User: I have two sequences. The target is the Arm DNA-binding domain-containing protein from Moraxella, possibly just one domain of it: MIEVKTDKQIIALKADQKEYHAKVHGKPRLSIRVRATKKGETKEWVYRYTKNGHTHKEFLGNYPTVSMAMAFDKWQELNELISKDIDPKTHYAKQAKEKERQKKINSALSVWRGQKHSRGAKKTR
The starting binder is a nanobody: QVQLVESGGALVQPGGSLRLSCAASGFTIKNAILRWYRQAPGKEREWVAGMDGGNGDTSYEDSVKGRFTISRDDARNTVYLQMNSLKPEDTAVYYCNVVYGGSYWGQGTQVTVSS

Folding the sequences together gives this model.
């Protein structure tokens, strides 16, 4: 199994006929998936976790857009979720719904503030 | 051969204390995610406590918070659950779970809280 520790080692990873994973030194469950493209390869951060006896993967974005430091932060966040028996997919889905709900609330508040500004009208909830 | 062996389950009176142990072999628990679950008769297995073995952060299910403490001994490759102020509703089979590359389970140890 290929293992990487440094940016130099990640940059040196080359595409193969089939996709493969390189383990990240000292970061259990974190790897880089290397896949061929027309012009080279993509290198994607992957967090692997087990739920109900099955392995699941959470994709964290592409190197180098997602740096090692960024990936390690996401790795630590995922470790926390797993330690609390929180399914990452469910968690992020719930989080996305809450963000959308908050956007609707904030848009409504912006309209209320605009109306208040133009009339000096009282603020309501 | 990866194995987790729980021990320390017993019959105790309400208000009593008990320490469960989970000895790991075939892999190191250092930097693993460590968890305790329990299953009462006729109920689903539920998460009780967790620890990020890398940074030591712990978390607990609400009904056990302040009474139970998860810990580990890296030298002995063992996970513990200290259970204080035990109540009849804590009666269950307790399971150790360790997540490193894969997820590993012990066979369980019976805790019974009864007068």
């Amino acid at each position: 199994m290929i293992e990487v520790k440094t940016d130099k080692q990640i940059i040196a990873l080359k595409a193969d006929q089939k996709e493969y994973h390189a383990k990240v030194h000292g970061k259990p469950r974190l790897s880089i998936r290397v896949r061929a493209t027309k012009k080279g390869e993509t290198k994607e951060w992957v967090y692997r976790y087990t739920k109900n006896g099955h392995t699941h993967k959470e994709f964290l974005g592409n190197y180098p857009t997602v740096s090692m430091a960024m990936a390690f932060d996401k790795w630590q966040e995922l470790n926390e979720l797993i330690s609390k028996d929180i399914d990452p997919k469910t968690h992020y889905a719930k989080q996305a719904k809450e963000k959308e709900r908050q956007k609707k609330i904030n848009s409504a508040l912006s309209v209320w503030r605009g109306q208040k500004h133009s009339r000096g009208a009282k603020k309501t909830r | 051969q990866v194995q987790l062996v729980e021990s320390g389950g017993a019959l105790v009176q309400p208000g009593g204390s008990l320490r469960l142990s989970c000895a790991a072999s075939g892999f190191t628990i250092k930097n693993a995610i460590l968890r305790w679950y329990r299953q009462a008769p006729g109920k689903e297995r539920e998460w009780v406590a967790g620890m990020d073995g890398g940074n030591g952060d712990t978390s607990y299910e609400d009904s056990v918070k302040g009474r139970f403490t998860i810990s580990r001994d890296d030298a002995r490759n063992t996970v513990y659950l200290q259970m204080n102020s035990l109540k009849p509703e804590d009666t269950a089979v307790y399971y150790c779970n360790v997540v490193y590359g894969g997820s590993y389970w012990g066979q369980g140890t019976q805790v019974t809280v009864s007068s």
Residues are numbered sequentially along each chain. Where does the nanobody sit?

Reply: On a mixed surface of the target: a loop at Gly26 to Arg29, a strand from Tyr47 to Lys51 with Asn52 just after it, and helical residues from Trp75 to Lys84, ending at Asp85. In CDR1, the binder's Ile33 lies against target Arg29, Asn79, Ile82 and Ser83, while its Arg35 forms a salt bridge with target Asp85. Framework residues Tyr37 and Trp47 also reach Asp85. CDR3 runs along Arg29 and Thr50. Both the structures and the verdicts on binding here are computed; none of them comes from an experiment.

User: Take a first variant with serine in place of Asn31, phenylalanine in place of Arg35 and arginine in place of Tyr100. Asn31 touches target Pro28. Arg35 has its salt bridge, plus a side-chain hydrogen bond to the backbone of Ile82. Tyr100, in CDR3, rests on Pro28 and hydrogen-bonds to Arg29 through its backbone. Are these mutations harmful or helpful?

Reply: Harmful, apparently, and by a large predicted margin, so the baseline stays. The model finds no reliable placement, so there are no new contacts to read. One plausible factor is that phenylalanine has no charge to pair with Asp85, though three mutations came together.

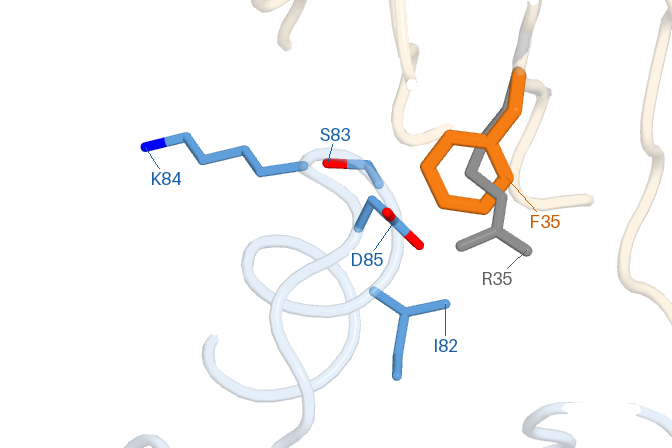
Phenylalanine (orange) in place of Arg35 (gray), laid onto the baseline's pose, with target residues Ile82, Ser83, Lys84 and Asp85 in blue. In every panel, a dashed line is a polar contact in that particular model; the text follows the consensus of the predictions, so the two can differ.

User: Next, phenylalanine in place of Asn31, arginine in place of Tyr100 and arginine in place of Gly101. The first two positions face Pro28 and Arg29; Gly101 has no steady contact. Does this undermine what the baseline already does well against the target?

Reply: Yes, it is predicted to undermine it badly, and the baseline stays. Again no dependable interface emerges. Two added arginines near the target's own Arg29 may repel it, but the variant can't separate them from the phenylalanine.

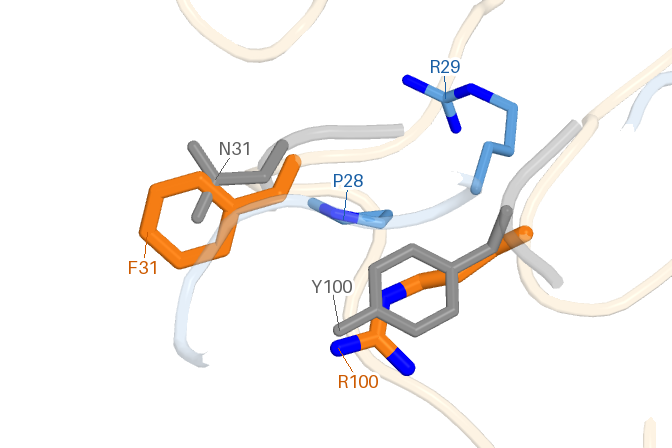
Arginine in place of Tyr100 and phenylalanine in place of Asn31, laid onto the baseline's pose near target Pro28 and Arg29.

User: What about glycine in place of Arg35, glutamate in place of Ser59 and phenylalanine in place of Val99? Ser59, in CDR2, lies against target Lys84, and Val99, in CDR3, gives a backbone hydrogen bond to Arg29. Relative to the baseline, is predicted binding likely to rise or fall?

Reply: Fall, most likely, and by a lot; the baseline is kept. The modelled complex is too uncertain to show new contacts. Glycine has no side chain with which to hold Asp85, which may matter here. Glutamate's charge looks suited to Lys84, yet it doesn't rescue the combination.

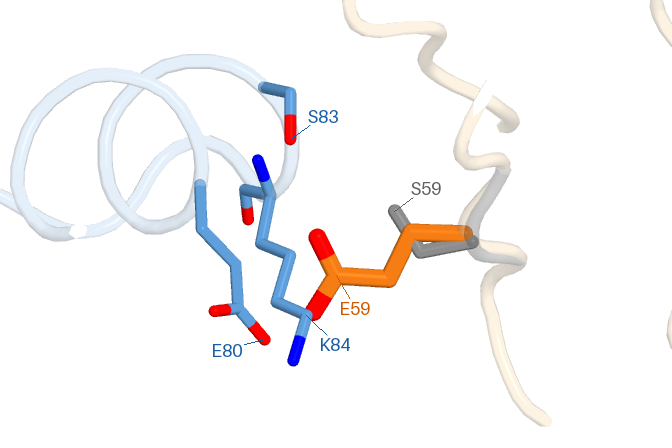
Glutamate in place of Ser59, laid onto the baseline's pose, with target Glu80, Ser83 and Lys84.

User: Now tyrosine in place of Met51 and arginine in place of Ser103. Met51, in CDR2, only grazes target Ser83, while Ser103, in CDR3, sits against Thr50. Harmful or helpful?

Reply: Harmful, apparently, with a steep predicted loss. The baseline doesn't change, and the variant's contacts can't be trusted. Arginine at 103 would put positive charge near target Lys51, a possible reason, though the tyrosine may contribute.

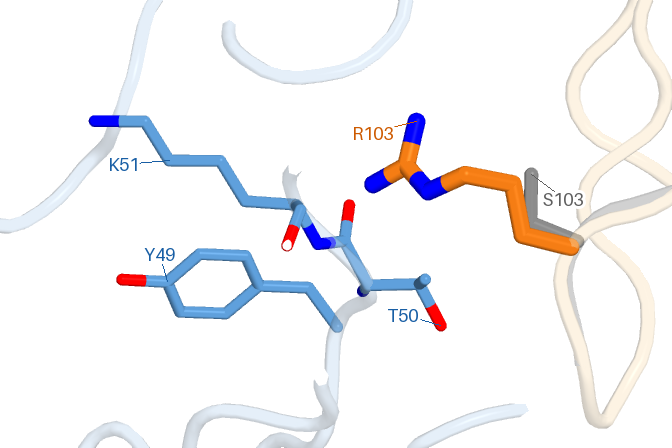
Arginine in place of Ser103, laid onto the baseline's pose, with target Tyr49, Thr50 and Lys51.

User: Try alanine in place of Ile33 and isoleucine in place of Gly101. Ile33 has that broad contact with Arg29, Asn79, Ile82 and Ser83; Gly101 still touches nothing steadily. Does the pair undermine the baseline's strengths?

Reply: Yes, it undermines them severely, according to the predictions, so the baseline stands. No clear binding mode is left to inspect. Alanine is much smaller than isoleucine and would probably fill less of the space at 33, but the change at 101 isn't ruled out.

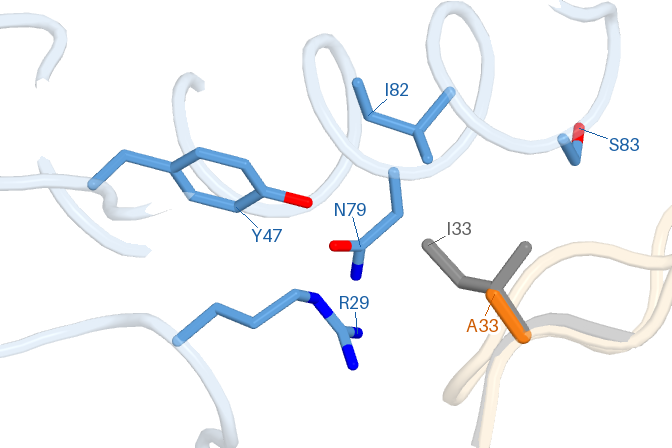
Alanine in place of Ile33, laid onto the baseline's pose, with target Arg29, Tyr47, Asn79, Ile82 and Ser83.

User: Then isoleucine in place of Val99 and isoleucine in place of Tyr100. Both old residues hydrogen-bond to Arg29 through their backbones, and Tyr100 also rests on Pro28. Would this be expected to raise or reduce predicted binding?

Reply: Raise it, most likely, by a plain margin. Both mutations go into the new baseline. The two isoleucines keep every one of those contacts, and the binder's Asp52, in CDR2, now also meets target Asn79. The contacts hardly change, so they don't really explain the predicted gain.

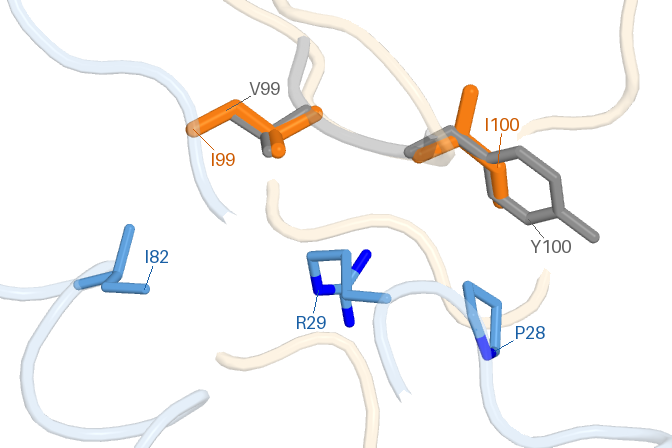
Isoleucine in place of Tyr100 and of Val99, with target Pro28, Arg29 and Ile82.

User: On that baseline, consider proline in place of Gly50 and aspartate in place of Asn55, both in CDR2. Gly50 just brushes Ser83; Asn55 lies against target Gln76 and gives it a backbone hydrogen bond. Harmful or helpful?

Reply: Harmful, apparently; the predicted drop is large and the baseline stays put. The interface can't be modelled with confidence. Proline is far more rigid than glycine and may not suit the loop, but the two mutations aren't separated.

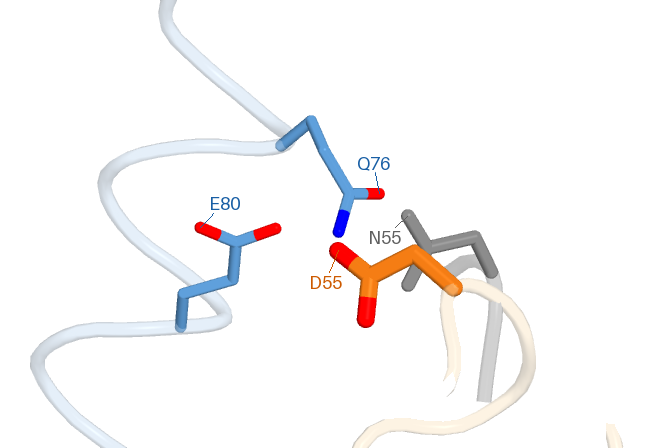
Aspartate in place of Asn55, laid onto the baseline's pose, with target Gln76 and Glu80.

User: How about leucine in place of Ile33, valine in place of Arg35 and alanine in place of Asp52? The first two keep their main contacts in the baseline. Asp52 hydrogen-bonds to Gln76 and touches Asn79 and Glu80, though its charge sits close to Glu80's like charge. Does this undermine the baseline?

Reply: Yes, it is expected to do so heavily, and the baseline is retained. No trustworthy pose results. Valine can't form the salt bridge to Asp85, a likely cost. Removing the awkward charge at 52 doesn't compensate.

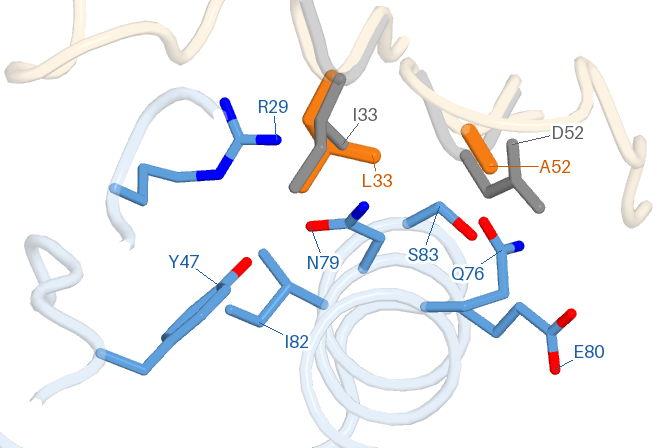
Leucine in place of Ile33 and alanine in place of Asp52, laid onto the baseline's pose, with target Arg29, Tyr47, Gln76, Asn79, Glu80, Ile82 and Ser83.

User: Next, tryptophan in place of Asn31, tyrosine in place of Gly50 and threonine in place of Ser59. Those residues touch Pro28, Ser83 (only in passing) and Lys84. Would predicted binding go up or down?

Reply: Down, most likely, and far down; the baseline remains. The model doesn't settle on an interface. Two bulky aromatics replacing smaller residues may crowd the surface, though which one matters is unknown.

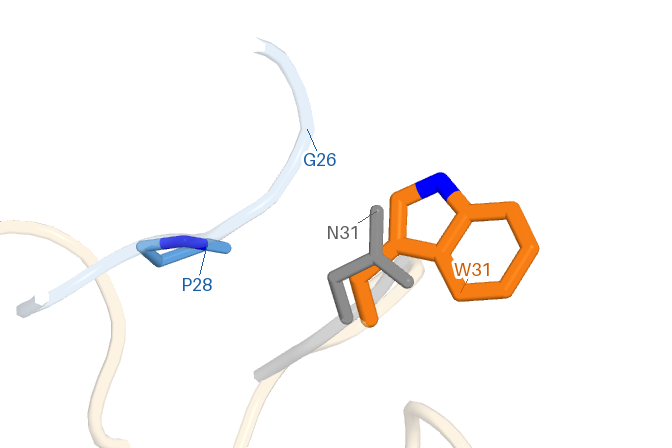
Tryptophan in place of Asn31, laid onto the baseline's pose, with target Gly26 and Pro28.

User: Consider threonine in place of Gly101 and aspartate in place of Ser103. Gly101 has no steady contact, and Ser103 sits against Thr50. Harmful or helpful?

Reply: Helpful, apparently, by a plain predicted margin, and both mutations join the baseline. Thr101 now shares a backbone-to-backbone hydrogen bond with target Thr50. Asp103 touches Thr50 and Lys51, and its side chain hydrogen-bonds to the backbone of Asn52. A negative charge beside Lys51 is a sensible partial reason, but the two mutations share the credit.

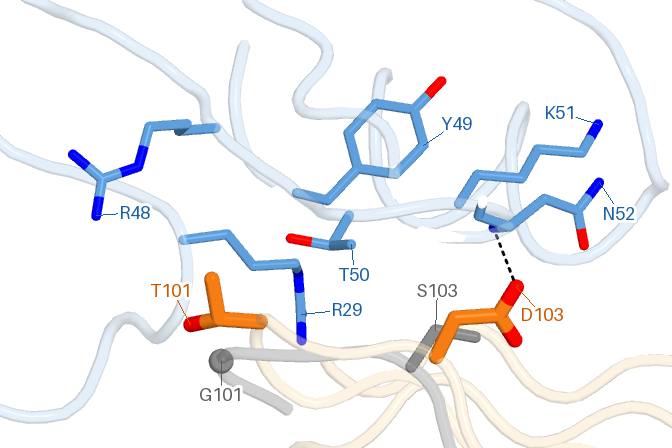
Aspartate in place of Ser103 and threonine in place of Gly101, with target Arg29, Arg48, Tyr49, Thr50, Lys51 and Asn52.

User: From there, threonine in place of Ile33 and aspartate in place of Gly54. Ile33 keeps its four contacts; Gly54, in CDR2, skims Trp75, Gln76 and Asn79. Does this undermine the baseline?

Reply: Yes, and the predicted damage is large, so the baseline holds. No contacts can be assigned reliably. Threonine is more polar than isoleucine and probably suits the position less well, but the aspartate could also be to blame.

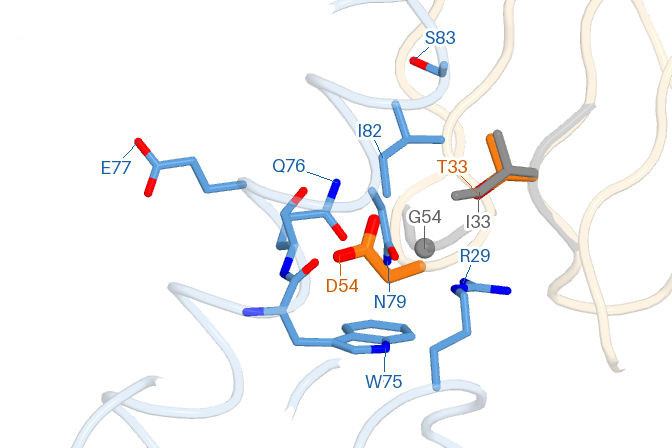
Threonine in place of Ile33 and aspartate in place of Gly54, laid onto the baseline's pose, with target Arg29, Trp75, Gln76, Glu77, Asn79, Ile82 and Ser83.

User: What of threonine in place of Arg35, leucine in place of Asp52 and tyrosine in place of Ile100? Arg35 holds Asp85, Asp52 holds Gln76, and Ile100 keeps its backbone bond to Arg29. Should predicted binding rise or fall?

Reply: Fall, most likely, by a wide margin. The baseline stays. This time there are contacts to read, in a shifted pose. Thr35 reaches only Ser83, Leu52 only Asn79, and Tyr100 keeps the Arg29 bond while touching Pro28. Trp47 loses Ser83, and Asn55 loses its hydrogen bonds to Gln76. The missing salt bridge is a likely contributor.

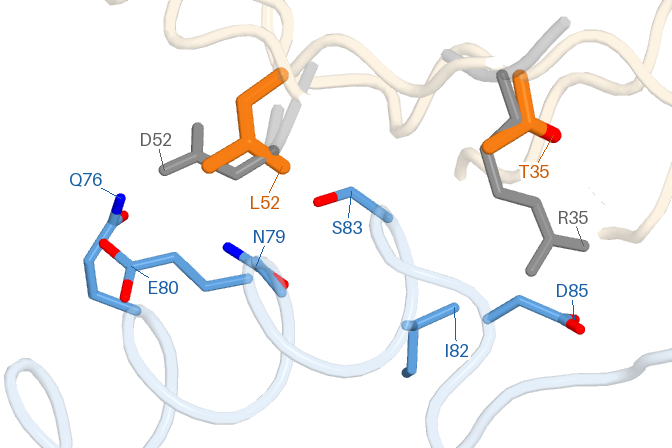
Leucine in place of Asp52 and threonine in place of Arg35, with target Gln76, Asn79, Glu80, Ile82, Ser83 and Asp85.

User: Now glycine in place of Ala32, tyrosine in place of Gly54 and tyrosine in place of Ser59. Ala32, in CDR1, grazes Arg29; Gly54 skims the helix near Trp75; Ser59 lies against Lys84. Harmful or helpful?

Reply: Helpful, apparently, with a plain predicted gain. All three mutations enter the baseline. Tyr54 now lies against Trp75, and Tyr59 spans Glu80, Ser83 and Lys84, while Gly32 still only grazes Arg29. Asp52 gives up Gln76 and Glu80 but keeps Asn79. The larger aromatic side chains probably help by covering more of the helix, though the trio isn't separated.

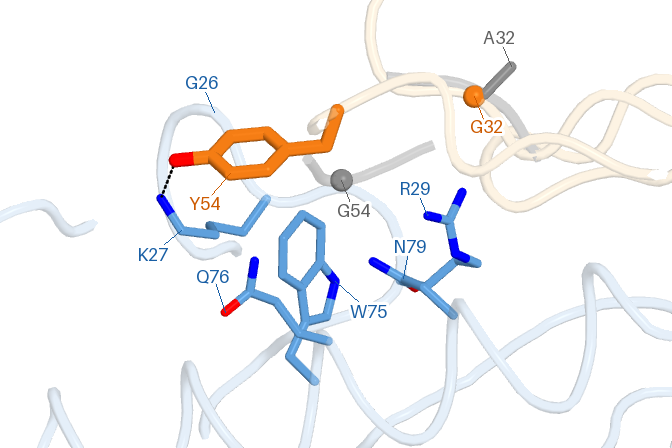
Tyrosine in place of Gly54 and glycine in place of Ala32, with target Gly26, Lys27, Arg29, Trp75, Gln76 and Asn79.

User: Try leucine in place of Ile29, aspartate in place of Asn31 and serine in place of Asp57. Only Asn31 has a steady contact, with Pro28. Does this undermine the baseline?

Reply: No, it keeps pace: predicted binding is about the same, and the baseline is left as it was. Asp31 still touches Pro28, and the other two still touch nothing steadily, which fits the flat result.

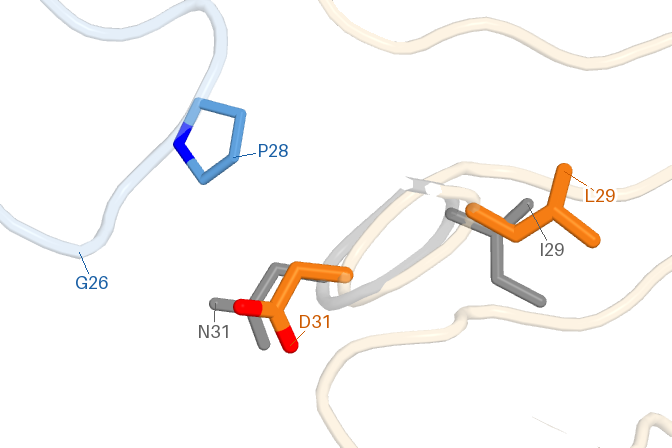
Aspartate in place of Asn31 and leucine in place of Ile29, with target Gly26 and Pro28.

User: Next, threonine in place of Asp52, phenylalanine in place of Tyr59 and tyrosine in place of Asp103. These residues touch Asn79; Glu80, Ser83 and Lys84; and Thr50, Lys51 and Asn52, respectively. Would predicted binding rise or fall?

Reply: Fall, most likely, by a plain but not drastic amount, so the baseline stays. Thr52 gains Gln76 and Glu80, and Phe59 keeps all its contacts. Tyr103 holds Thr50 but gives up Lys51 and Asn52, and Asn31 loses Pro28. Losing the negative charge near Lys51 may be part of it.

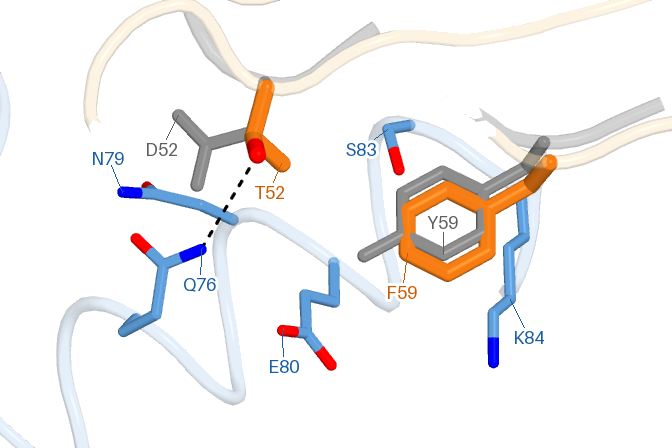
Phenylalanine in place of Tyr59 and threonine in place of Asp52, with target Gln76, Asn79, Glu80, Ser83 and Lys84.

User: Consider glutamate in place of Ile99, aspartate in place of Ile100 and tyrosine in place of Thr101. The isoleucines bond to Arg29 through their backbones, Ile100 also meets Pro28, and Thr101 pairs with Thr50. Harmful or helpful?

Reply: Harmful, apparently, and severely so in the predictions; the baseline is unchanged. The binding mode dissolves into uncertainty. Negative charges near Arg29 sound attractive, but swapping two apolar side chains for charged ones may cost more than it brings.

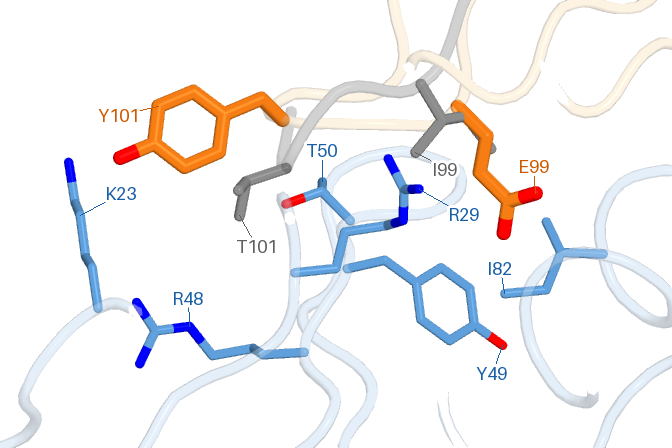
Tyrosine in place of Thr101 and glutamate in place of Ile99, laid onto the baseline's pose, with target Lys23, Arg29, Arg48, Tyr49, Thr50 and Ile82.

User: Then phenylalanine in place of Tyr54 and lysine in place of Asp103. Tyr54 lies against Trp75; Asp103 has Thr50, Lys51 and Asn52. Does the pair undermine the baseline?

Reply: Yes, it is predicted to undermine it greatly, and the baseline stays. Phe54 keeps Trp75, but Lys103 keeps only Thr50. Arg35 loses Ile82, and Ile100 loses its backbone bond to Arg29. Lysine facing Lys51 puts like charges together, a likely cause.

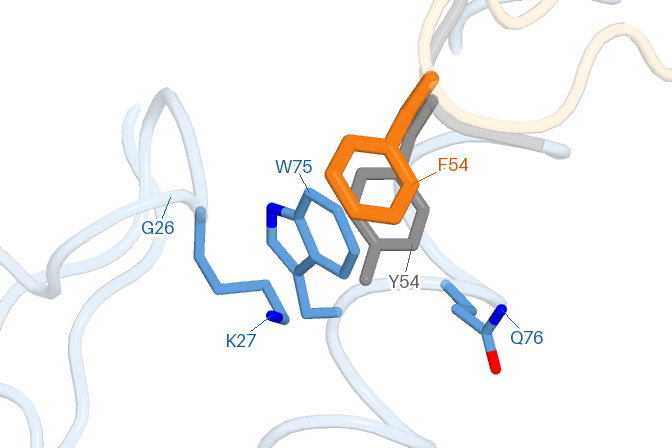
Phenylalanine in place of Tyr54, with target Gly26, Lys27, Trp75 and Gln76.

User: And aspartate in place of Asn31, aspartate in place of Tyr54 and leucine in place of Ile100? Their contacts are Pro28, Trp75, and Pro28 with Arg29. Is predicted binding likely to rise or fall?

Reply: Fall, most likely, by a plain margin, leaving the baseline in place. Asp31 swaps Pro28 for a backbone bond to Arg29, Asp54 still reaches Trp75, and Thr101 gains a backbone bond to Thr50. Leu100 merely grazes Arg29, so weaker contact there may explain some of the loss.

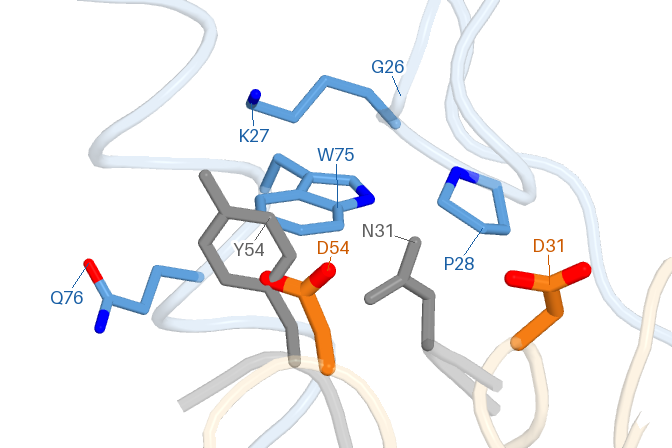
Aspartate in place of Tyr54 and of Asn31, with target Gly26, Lys27, Pro28, Trp75 and Gln76.

User: So which design comes out on top?

Reply: The one carrying Gly32, Tyr54, Tyr59, Ile99, Ile100, Thr101 and Asp103, which is predicted to bind far better than the start. Its sequence: QVQLVESGGALVQPGGSLRLSCAASGFTIKNGILRWYRQAPGKEREWVAGMDGYNGDTYYEDSVKGRFTISRDDARNTVYLQMNSLKPEDTAVYYCNVIITGDYWGQGTQVTVSS

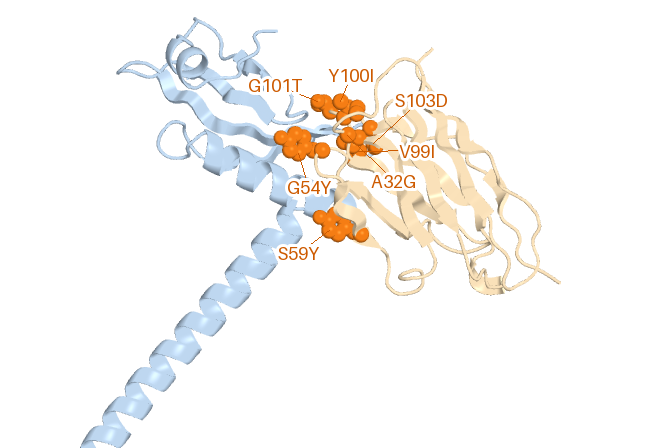
The whole final complex, with the target in pale blue, the binder in pale orange, and the side chains that differ from the start as orange spheres.

User: What does this target want from a binder?

Reply: The predictions favor an arginine at 35, facing Asp85: phenylalanine, glycine, valine and threonine all appear only in much weaker variants, though always alongside other mutations. They favor isoleucine at 33 in the same way, over alanine, leucine and threonine. At 103, near Lys51, aspartate looks best; arginine and lysine sit in steep predicted losses and tyrosine in a milder one, so positive charge is worth avoiding there.

Along the helix, tyrosines at 54 and 59 look useful. Phenylalanine at either position keeps the contacts, but was only tried in variants that lost for reasons not isolated. In CDR3, isoleucines at 99 and 100 and threonine at 101 came in with predicted gains, while arginine or acidic residues at 99 to 101 came only with large losses. Position 31 tolerates aspartate in one variant, whereas serine, phenylalanine and tryptophan appear only in poor company. Gly50 is best left small, since proline and tyrosine both came with large losses. Most of these mutations were tested in groups, so each is a lead to test alone, and whether any of these designs truly binds remains unknown.